# Side-chain replacements in a minibinder against a protease inhibitor I9 family protein

The target is a protease inhibitor I9 family protein from Bacillaceae, possibly a single domain of it.

Target sequence: MNSSIYVDPKIDLNSEESIEVIIQFKTNPAKVQIALSDAGLTLDQAMQNVEESHKRFEAELIRISNEHLISFDILNRYKEVYNGVAMRIQGVNIKYLLQSSEMKAIHLNSQMSIPIQPNDPRYQI

Starting binder sequence: MPEEEIYEFIPIDEEDVPDDPQNQRIYSLFVELSNILEELAKGKVPKAIFETIFSNRNALAGILERRRRR

Here is the predicted structure of the unmutated complex.
């Protein structure tokens, strides 16, 4: 069983169109880490763990993009109560991301029918 | 037409939460995630993010339910 990454079935992996996806990382978000810590993990330490997960993922992404000549665009980074990114990428290139050791899930970026503010501070630290 | 997205919010009474620091931190995050979900429901939000936060909130509720003060 090579990959345990969940791939949203709504994603068209054969599409040459650029699509927006939400990627969830395996590293828990900072506030979840704090709540579950036996040792009183500080917010700074939990955020450092999250920062390192983003660095690992982006290093993987750069390596994969160089190997397969992939274009991508990181649209948002989420760190405090969600750990992951919003990304734009062609559907046909998502299969190359599935080698990631940091990715837990990838979902099509669909919106709930509720107005939101851009740059909600709860999603950006 | 109903969507399959029914969000059952598991309740936790504060008086049922044990006094130890870890369970109090879990309860505090449970409350915070509940408040965040309420605010997100007023605006437009990526569905995957809302559902992950919802799932995390209910996972914390499950932990607290198993540890109820009795």
């Amino acid at each position: 069983m090579n990959s345990s990454i969940y791939v949203d079935p709504k994603i068209d992996l054969n599409s040459e169109e650029s699509i927006e996806v939400i990627i969830q990382f395996k590293t828990n978000p900072a506030k979840v880490q704090i709540a579950l810590s036996d040792a009183g993990l500080t917010l700074d330490q939990a955020m450092q763990n999250v920062e390192e997960s983003h660095k690992r993922f982006e290093a993987e992404l750069i390596r994969i993009s160089n190997e397969h000549l992939i274009s991508f665009d990181i649209l948002n980074r989420y760190k405090e109560v969600y750990n992951g990114v919003a990304m734009r990428i062609q559907g046909v290139n998502i299969k190359y991301l599935l080698q990631s050791s940091e990715m837990k899930a990838i979902h099509l970026n669909s919106q709930m029918s509720i107005p939101i503010q851009p740059n909600d501070p709860r999603y950006q630290i | 037409m109903p969507e399959e997205e029914i969000y059952e919010f598991i309740p936790i009474d504060e008086e049922d939460v044990p006094d130890d620091p870890q369970n109090q931190r879990i309860y505090s995050l449970f409350v915070e995630l509940s408040n965040i979900l309420e605010e997100l429901a007023k605006g437009k939000v990526p569905k995957a993010i809302f559902e992950t936060i919802f799932s995390n909130r209910n996972a914390l509720a499950g932990i607290l339910e198993r540890r109820r003060r009795r």

All structures and effects on binding described here are computed predictions, not measurements.

## 1. R25I

In the starting design, the first reference, R25 of the binder's first helix hydrogen-bonds to the backbone of target I34 and S37. R25I is predicted to bind more tightly and becomes the reference.

The isoleucine only grazes target I34 and A35. Binder Q22 gains a hydrogen bond to the target I34 backbone and loses one to D38, while binder L29 loses its packing against target A35. A compact nonpolar residue may suit this spot while leaving the backbone accessible to Q22.

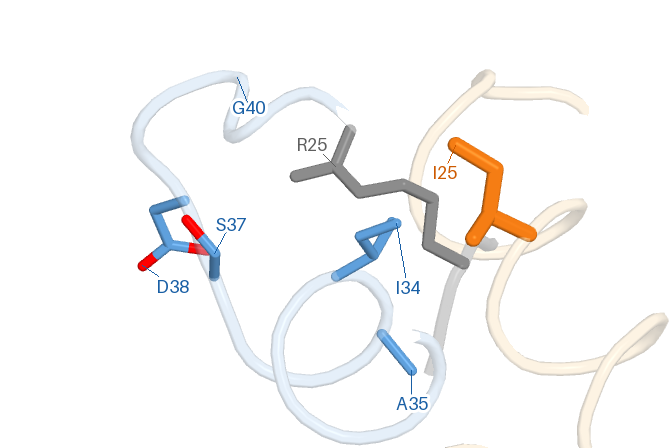
R25I beside target I34, A35, S37 and D38, with the old side chain gray, the new one orange and target residues blue. Here and below, any dashes link polar atoms that lie close in one sampled model; the discussion ignores those that don't recur across predictions.

## 2. E32M

Binder E32, in the first helix, forms a salt bridge with target K31. Taken on its own, E32M appears to disfavor binding in the prediction and is dropped.

Methionine makes only slight contact with target K31 and V81, probably too little to make up for the lost charge pair.

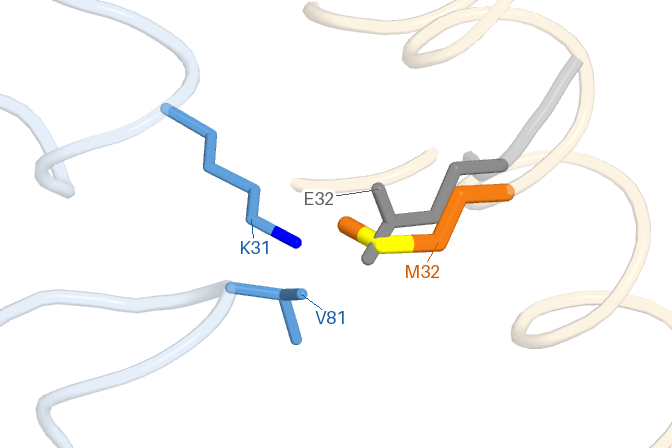
E32M with target K31 and V81.

## 3. E5L

Binder E5 lies in a loop and just brushes target P115. With E5L, the binder is expected to rank alongside the reference, which is retained.

Leucine finds no lasting contact, suggesting that this position contributes little to the interface.

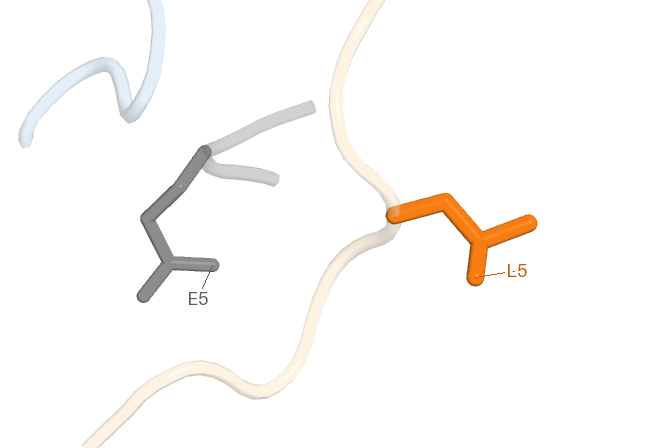
E5L, with the old binder laid onto the new pose and no target residue near enough to draw.

## 4. L29Y/I49Q/I63L

Binder L29, in the first helix, rests against target K31 and V32. In the second helix, I49 packs against target I22, Y78 and Y82, and I63 grazes target L36. With L29Y/I49Q/I63L, the predicted hold on the target loosens greatly, and the mutant is discarded.

The binder cannot be placed reliably, so its new contacts are unknown. A bulky ring at 29 or a polar amide at 49 could disrupt nonpolar packing, but the three effects cannot be separated.

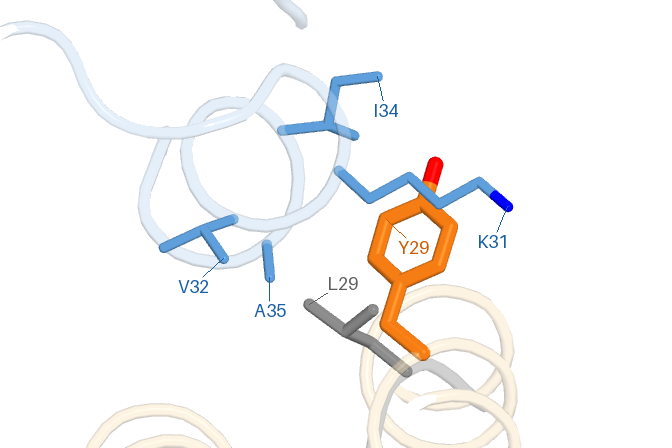
L29Y with target K31, V32, I34 and A35.

## 5. V45P

Binder V45, in the loop between the helices, packs against target M112 and shares a backbone hydrogen bond with it. The V45P mutant is computed to bind more strongly and becomes the reference.

Proline keeps both interactions, so the contacts do not explain the gain. Its ring may stiffen the loop in a shape suited to binding.

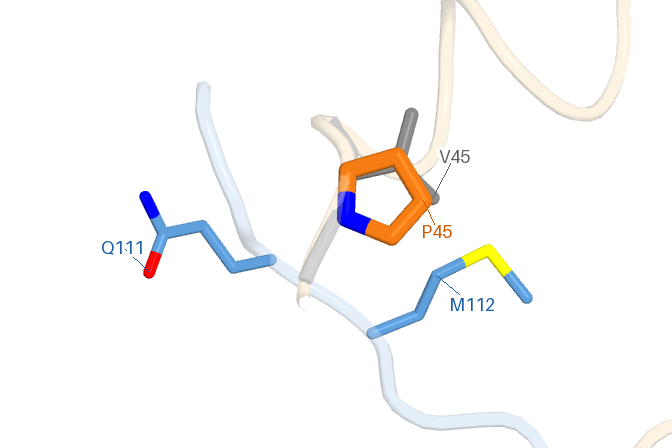
V45P with target Q111 and M112.

## 6. M1N/N56T/E65Q

Binder N56, in the second helix, lightly touches target V32. Neither M1 at the binder's N-terminus nor E65 in its second helix has a stable target contact. M1N/N56T/E65Q is predicted to be tighter than the reference, and all three replacements are carried forward.

T56 now packs against target V32, while N1 and Q65 still make no lasting contact. Threonine's methyl group plausibly suits the valine, although no mutant tests this replacement alone.

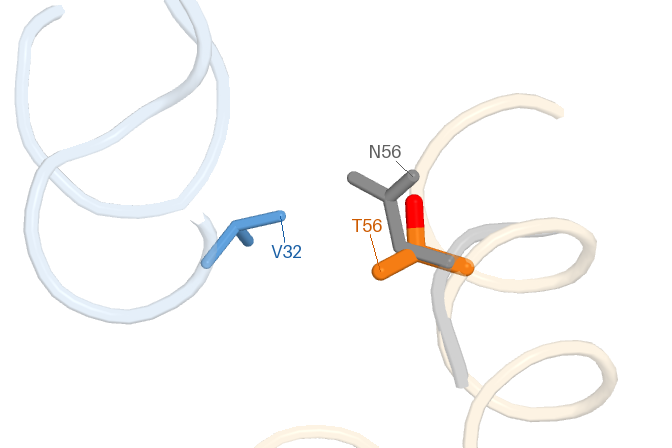
N56T with target V32.

## 7. K44I

Binder K44, in the loop between the helices, lies against target Q111. By itself, K44I appears binding-neutral in the model and is not adopted.

Isoleucine also packs against Q111, so this contact does not seem to need a positive charge.

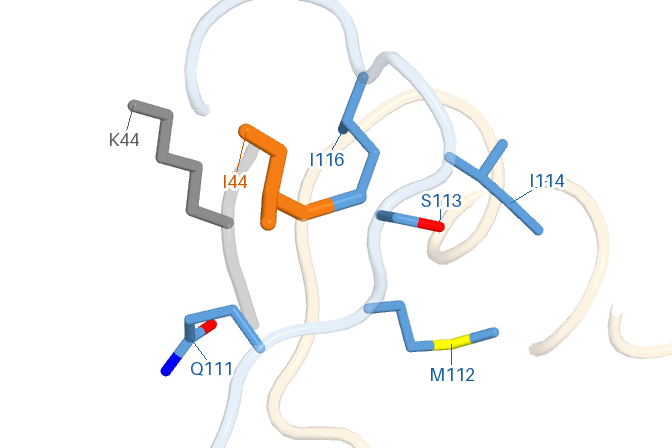
K44I with target Q111, M112, S113 and I114.

## 8. I25N

In the current reference, binder I25 packs against target A35. With I25N, the binder is expected to rank below the reference, so isoleucine stays.

Asparagine only skims target I34 and A35, and binder Q22 loses its hydrogen bond to the target I34 backbone. Isoleucine fares better than both arginine and asparagine here, which suggests that nonpolar contact helps, perhaps partly by positioning Q22.

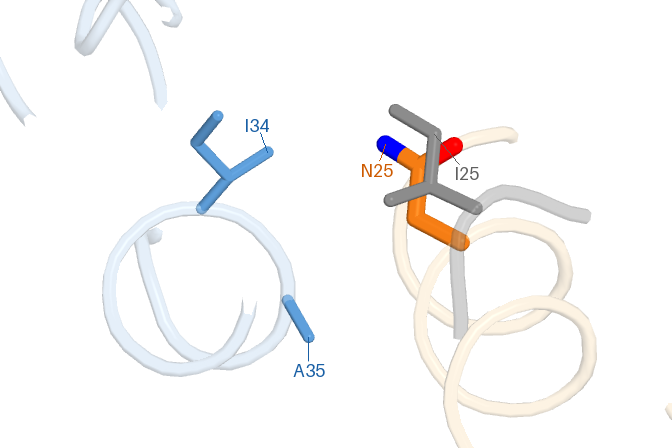
I25N with target I34 and A35.

## 9. I25N/K44I/F50Y

Binder I25 contacts target A35, and binder K44 contacts target Q111. F50, in the binder's second helix, packs against target M112 and I114. With I25N/K44I/F50Y, the modelled hold loosens, and the reference stands.

N25 makes only marginal contact with A35, I44 stays against Q111, and Y50 keeps M112 but not I114. Binder Q22 loses its hydrogen bonds to the backbone of target I34 and A35. I25N is unfavorable alone and could account for the result, leaving the effect of tyrosine uncertain.

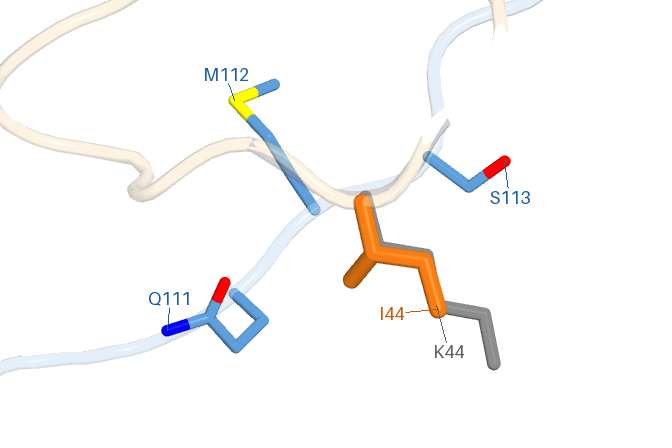
K44I with target Q111, M112 and S113.

## 10. K44E

This replacement reverses the charge of binder K44, which packs against target Q111. The K44E mutant is computed to bind about as strongly as the reference and is not kept.

Glutamate brushes target Q111, M112 and S113. Neither the charge nor the closer packing of lysine seems to matter much.

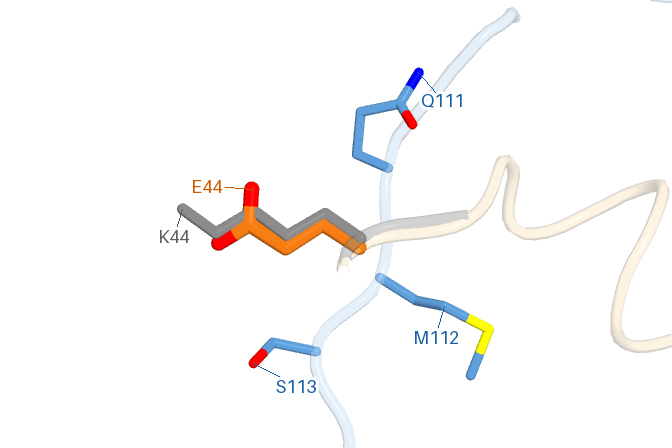
K44E with target Q111, M112 and S113.

## 11. I26M

Binder I26, in the first helix, sits against target A35. I26M is probably indistinguishable from the reference in predicted binding, and isoleucine is retained.

Methionine lightly touches target A35 and L36, the binder shifts on the target, and binder F50 loses its packing against target I114. The contacts do not show why these changes cost so little, though the position remains nonpolar.

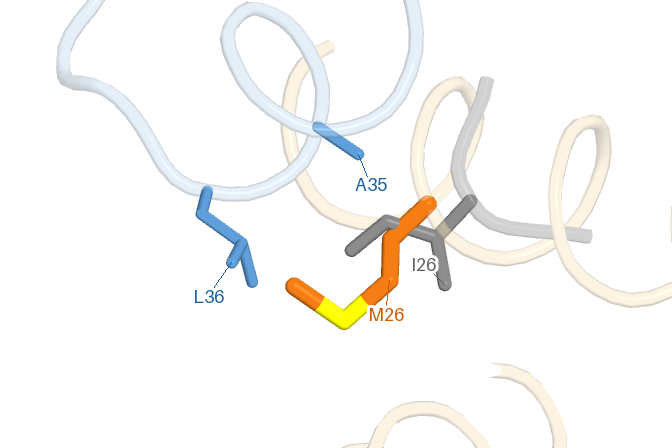
I26M with target A35 and L36.

## 12. L29D

Binder L29 packs against target K31 and V32. Taken on its own, L29D appears to strongly disfavor predicted binding and is rejected.

Aspartate keeps contact with K31 but loses V32, and no salt bridge appears despite the neighboring lysine. The likely cost is that a short, charged group, which needs water or a polar partner, takes the place of nonpolar packing.

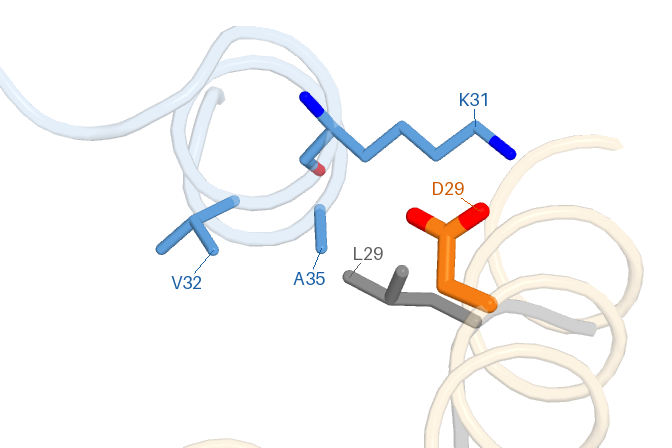
L29D with target K31, V32 and A35.

## 13. K44R

Binder K44, packed against target Q111, is exchanged for another basic residue. With K44R, the binder is expected to rank level with the reference, which stays unchanged.

Arginine grazes target Q111, M112 and S113, and binder F50 no longer packs against target I114. Similar results with isoleucine, glutamate and arginine suggest that position 44 is permissive.

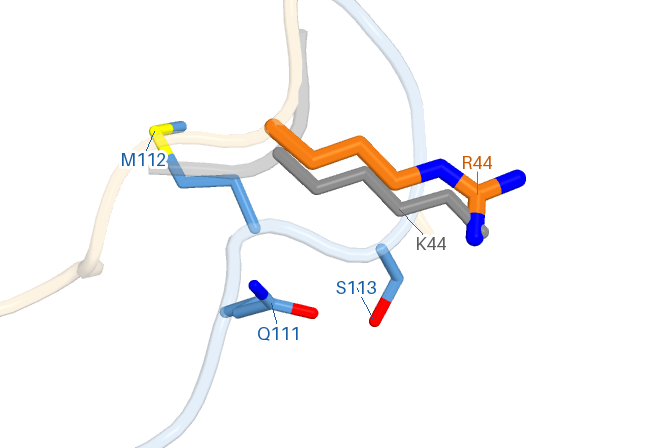
K44R with target Q111, M112 and S113.

## 14. I25N/S28D/K44I

Binder I25 and K44 contact target A35 and Q111, respectively, while S28 in the binder's first helix has no persistent partner. With I25N/S28D/K44I, the predicted hold weakens, and the mutant is set aside.

N25 just reaches target I34, D28 finds no stable contact, and I44 remains against Q111. The binder shifts, losing the hydrogen bond from its Q22 to the target I34 backbone and the packing of its F50 against target I114. I25N is again the likely cause, and S28D cannot be judged separately.

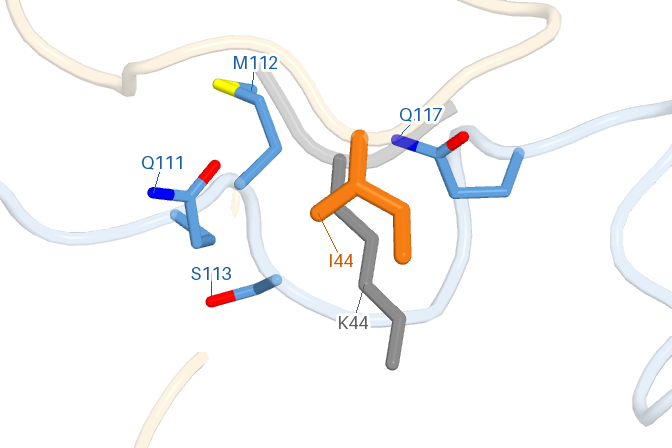
K44I with target Q111, M112, S113 and Q117.

## 15. A41K/K44E/I49K

Binder A41, in the first helix, packs against target I114, and binder K44 against target Q111. Binder I49 contacts target I22, Y78 and Y82. The A41K/K44E/I49K mutant is computed to bind far more weakly and is discarded.

K41 has no lasting contact, E44 skims target Q111 and M112, and K49 keeps both tyrosines but loses I22. Since K44E is neutral alone, the loss probably comes from placing lysine against nonpolar surface at 41, 49 or both.

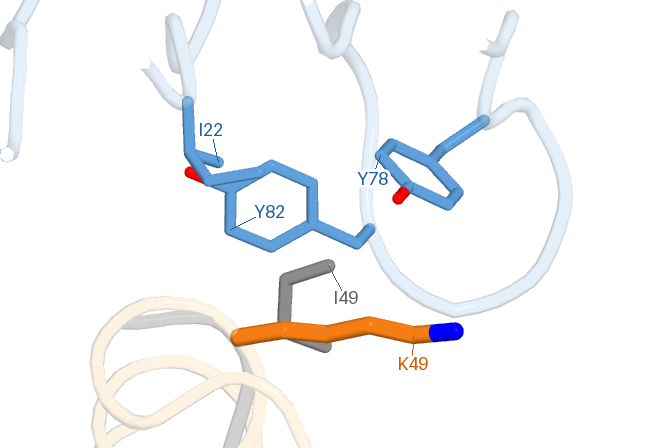
I49K with target I22, Y78 and Y82.

## 16. F50R

Binder F50 packs against target M112 and I114. F50R is predicted to be looser than the reference and is not adopted.

Arginine retains only slight contact with M112. Binder Y7 also loses its packing against that residue, although binder K44 gains contact with target I114. The phenylalanine ring probably supports a nonpolar cluster around M112 that a flexible, charged side chain cannot maintain.

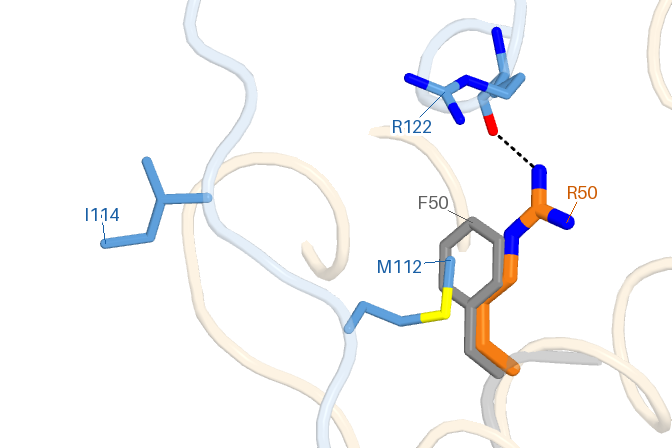
F50R with target M112, I114 and R122.

## Final design and what the target favors

The best design is mutant 6, which carries M1N/R25I/V45P/N56T/E65Q relative to the start. It is predicted to bind far better than the starting design, with a confidently modelled interface.

Final binder sequence: NPEEEIYEFIPIDEEDVPDDPQNQIIYSLFVELSNILEELAKGKPPKAIFETIFSTRNALAGILQRRRRR

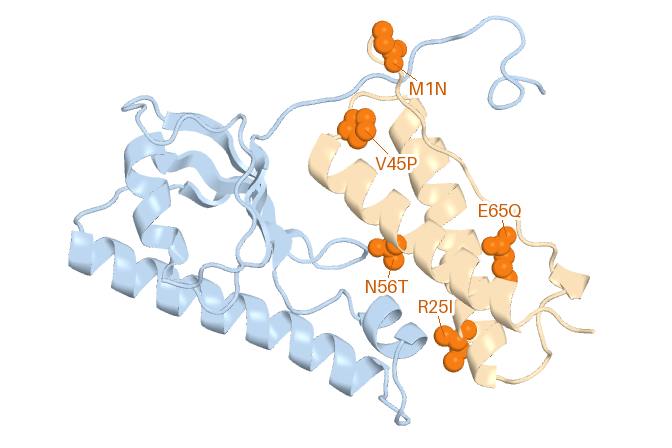
The final complex, with the target pale blue, the binder pale orange and side chains that differ from the start as orange spheres.

The predictions favor a largely nonpolar interface with a few polar anchors. Against the target's K31–L36 helix, they favor binder I25 and L29 for packing and E32 for its salt bridge to target K31. Binder position 26 accepts isoleucine or methionine. Binder Q22 hydrogen-bonds to this helix's backbone, and T56 meets target V32, though neither is tested alone.

Around target M112 and I114, the predictions favor proline at binder position 45 and phenylalanine at 50, with binder Y7 and A41 adding contact. Binder P45 and K47 make backbone hydrogen bonds to target M112 and S110, respectively. Binder I49 covers target I22, Y78 and Y82, and probably needs to stay nonpolar, although it is only replaced in combinations. Binder L33, I36 and I53 pack against target V81 and remain untested.

Binder positions 5 and 44 tolerate the replacements tried, without predicted gain. The predictions argue against arginine or asparagine at 25, methionine at 32, arginine at 50 and especially aspartate at 29. With less certainty, they also disfavor polar or charged residues at 49 and lysine at 41.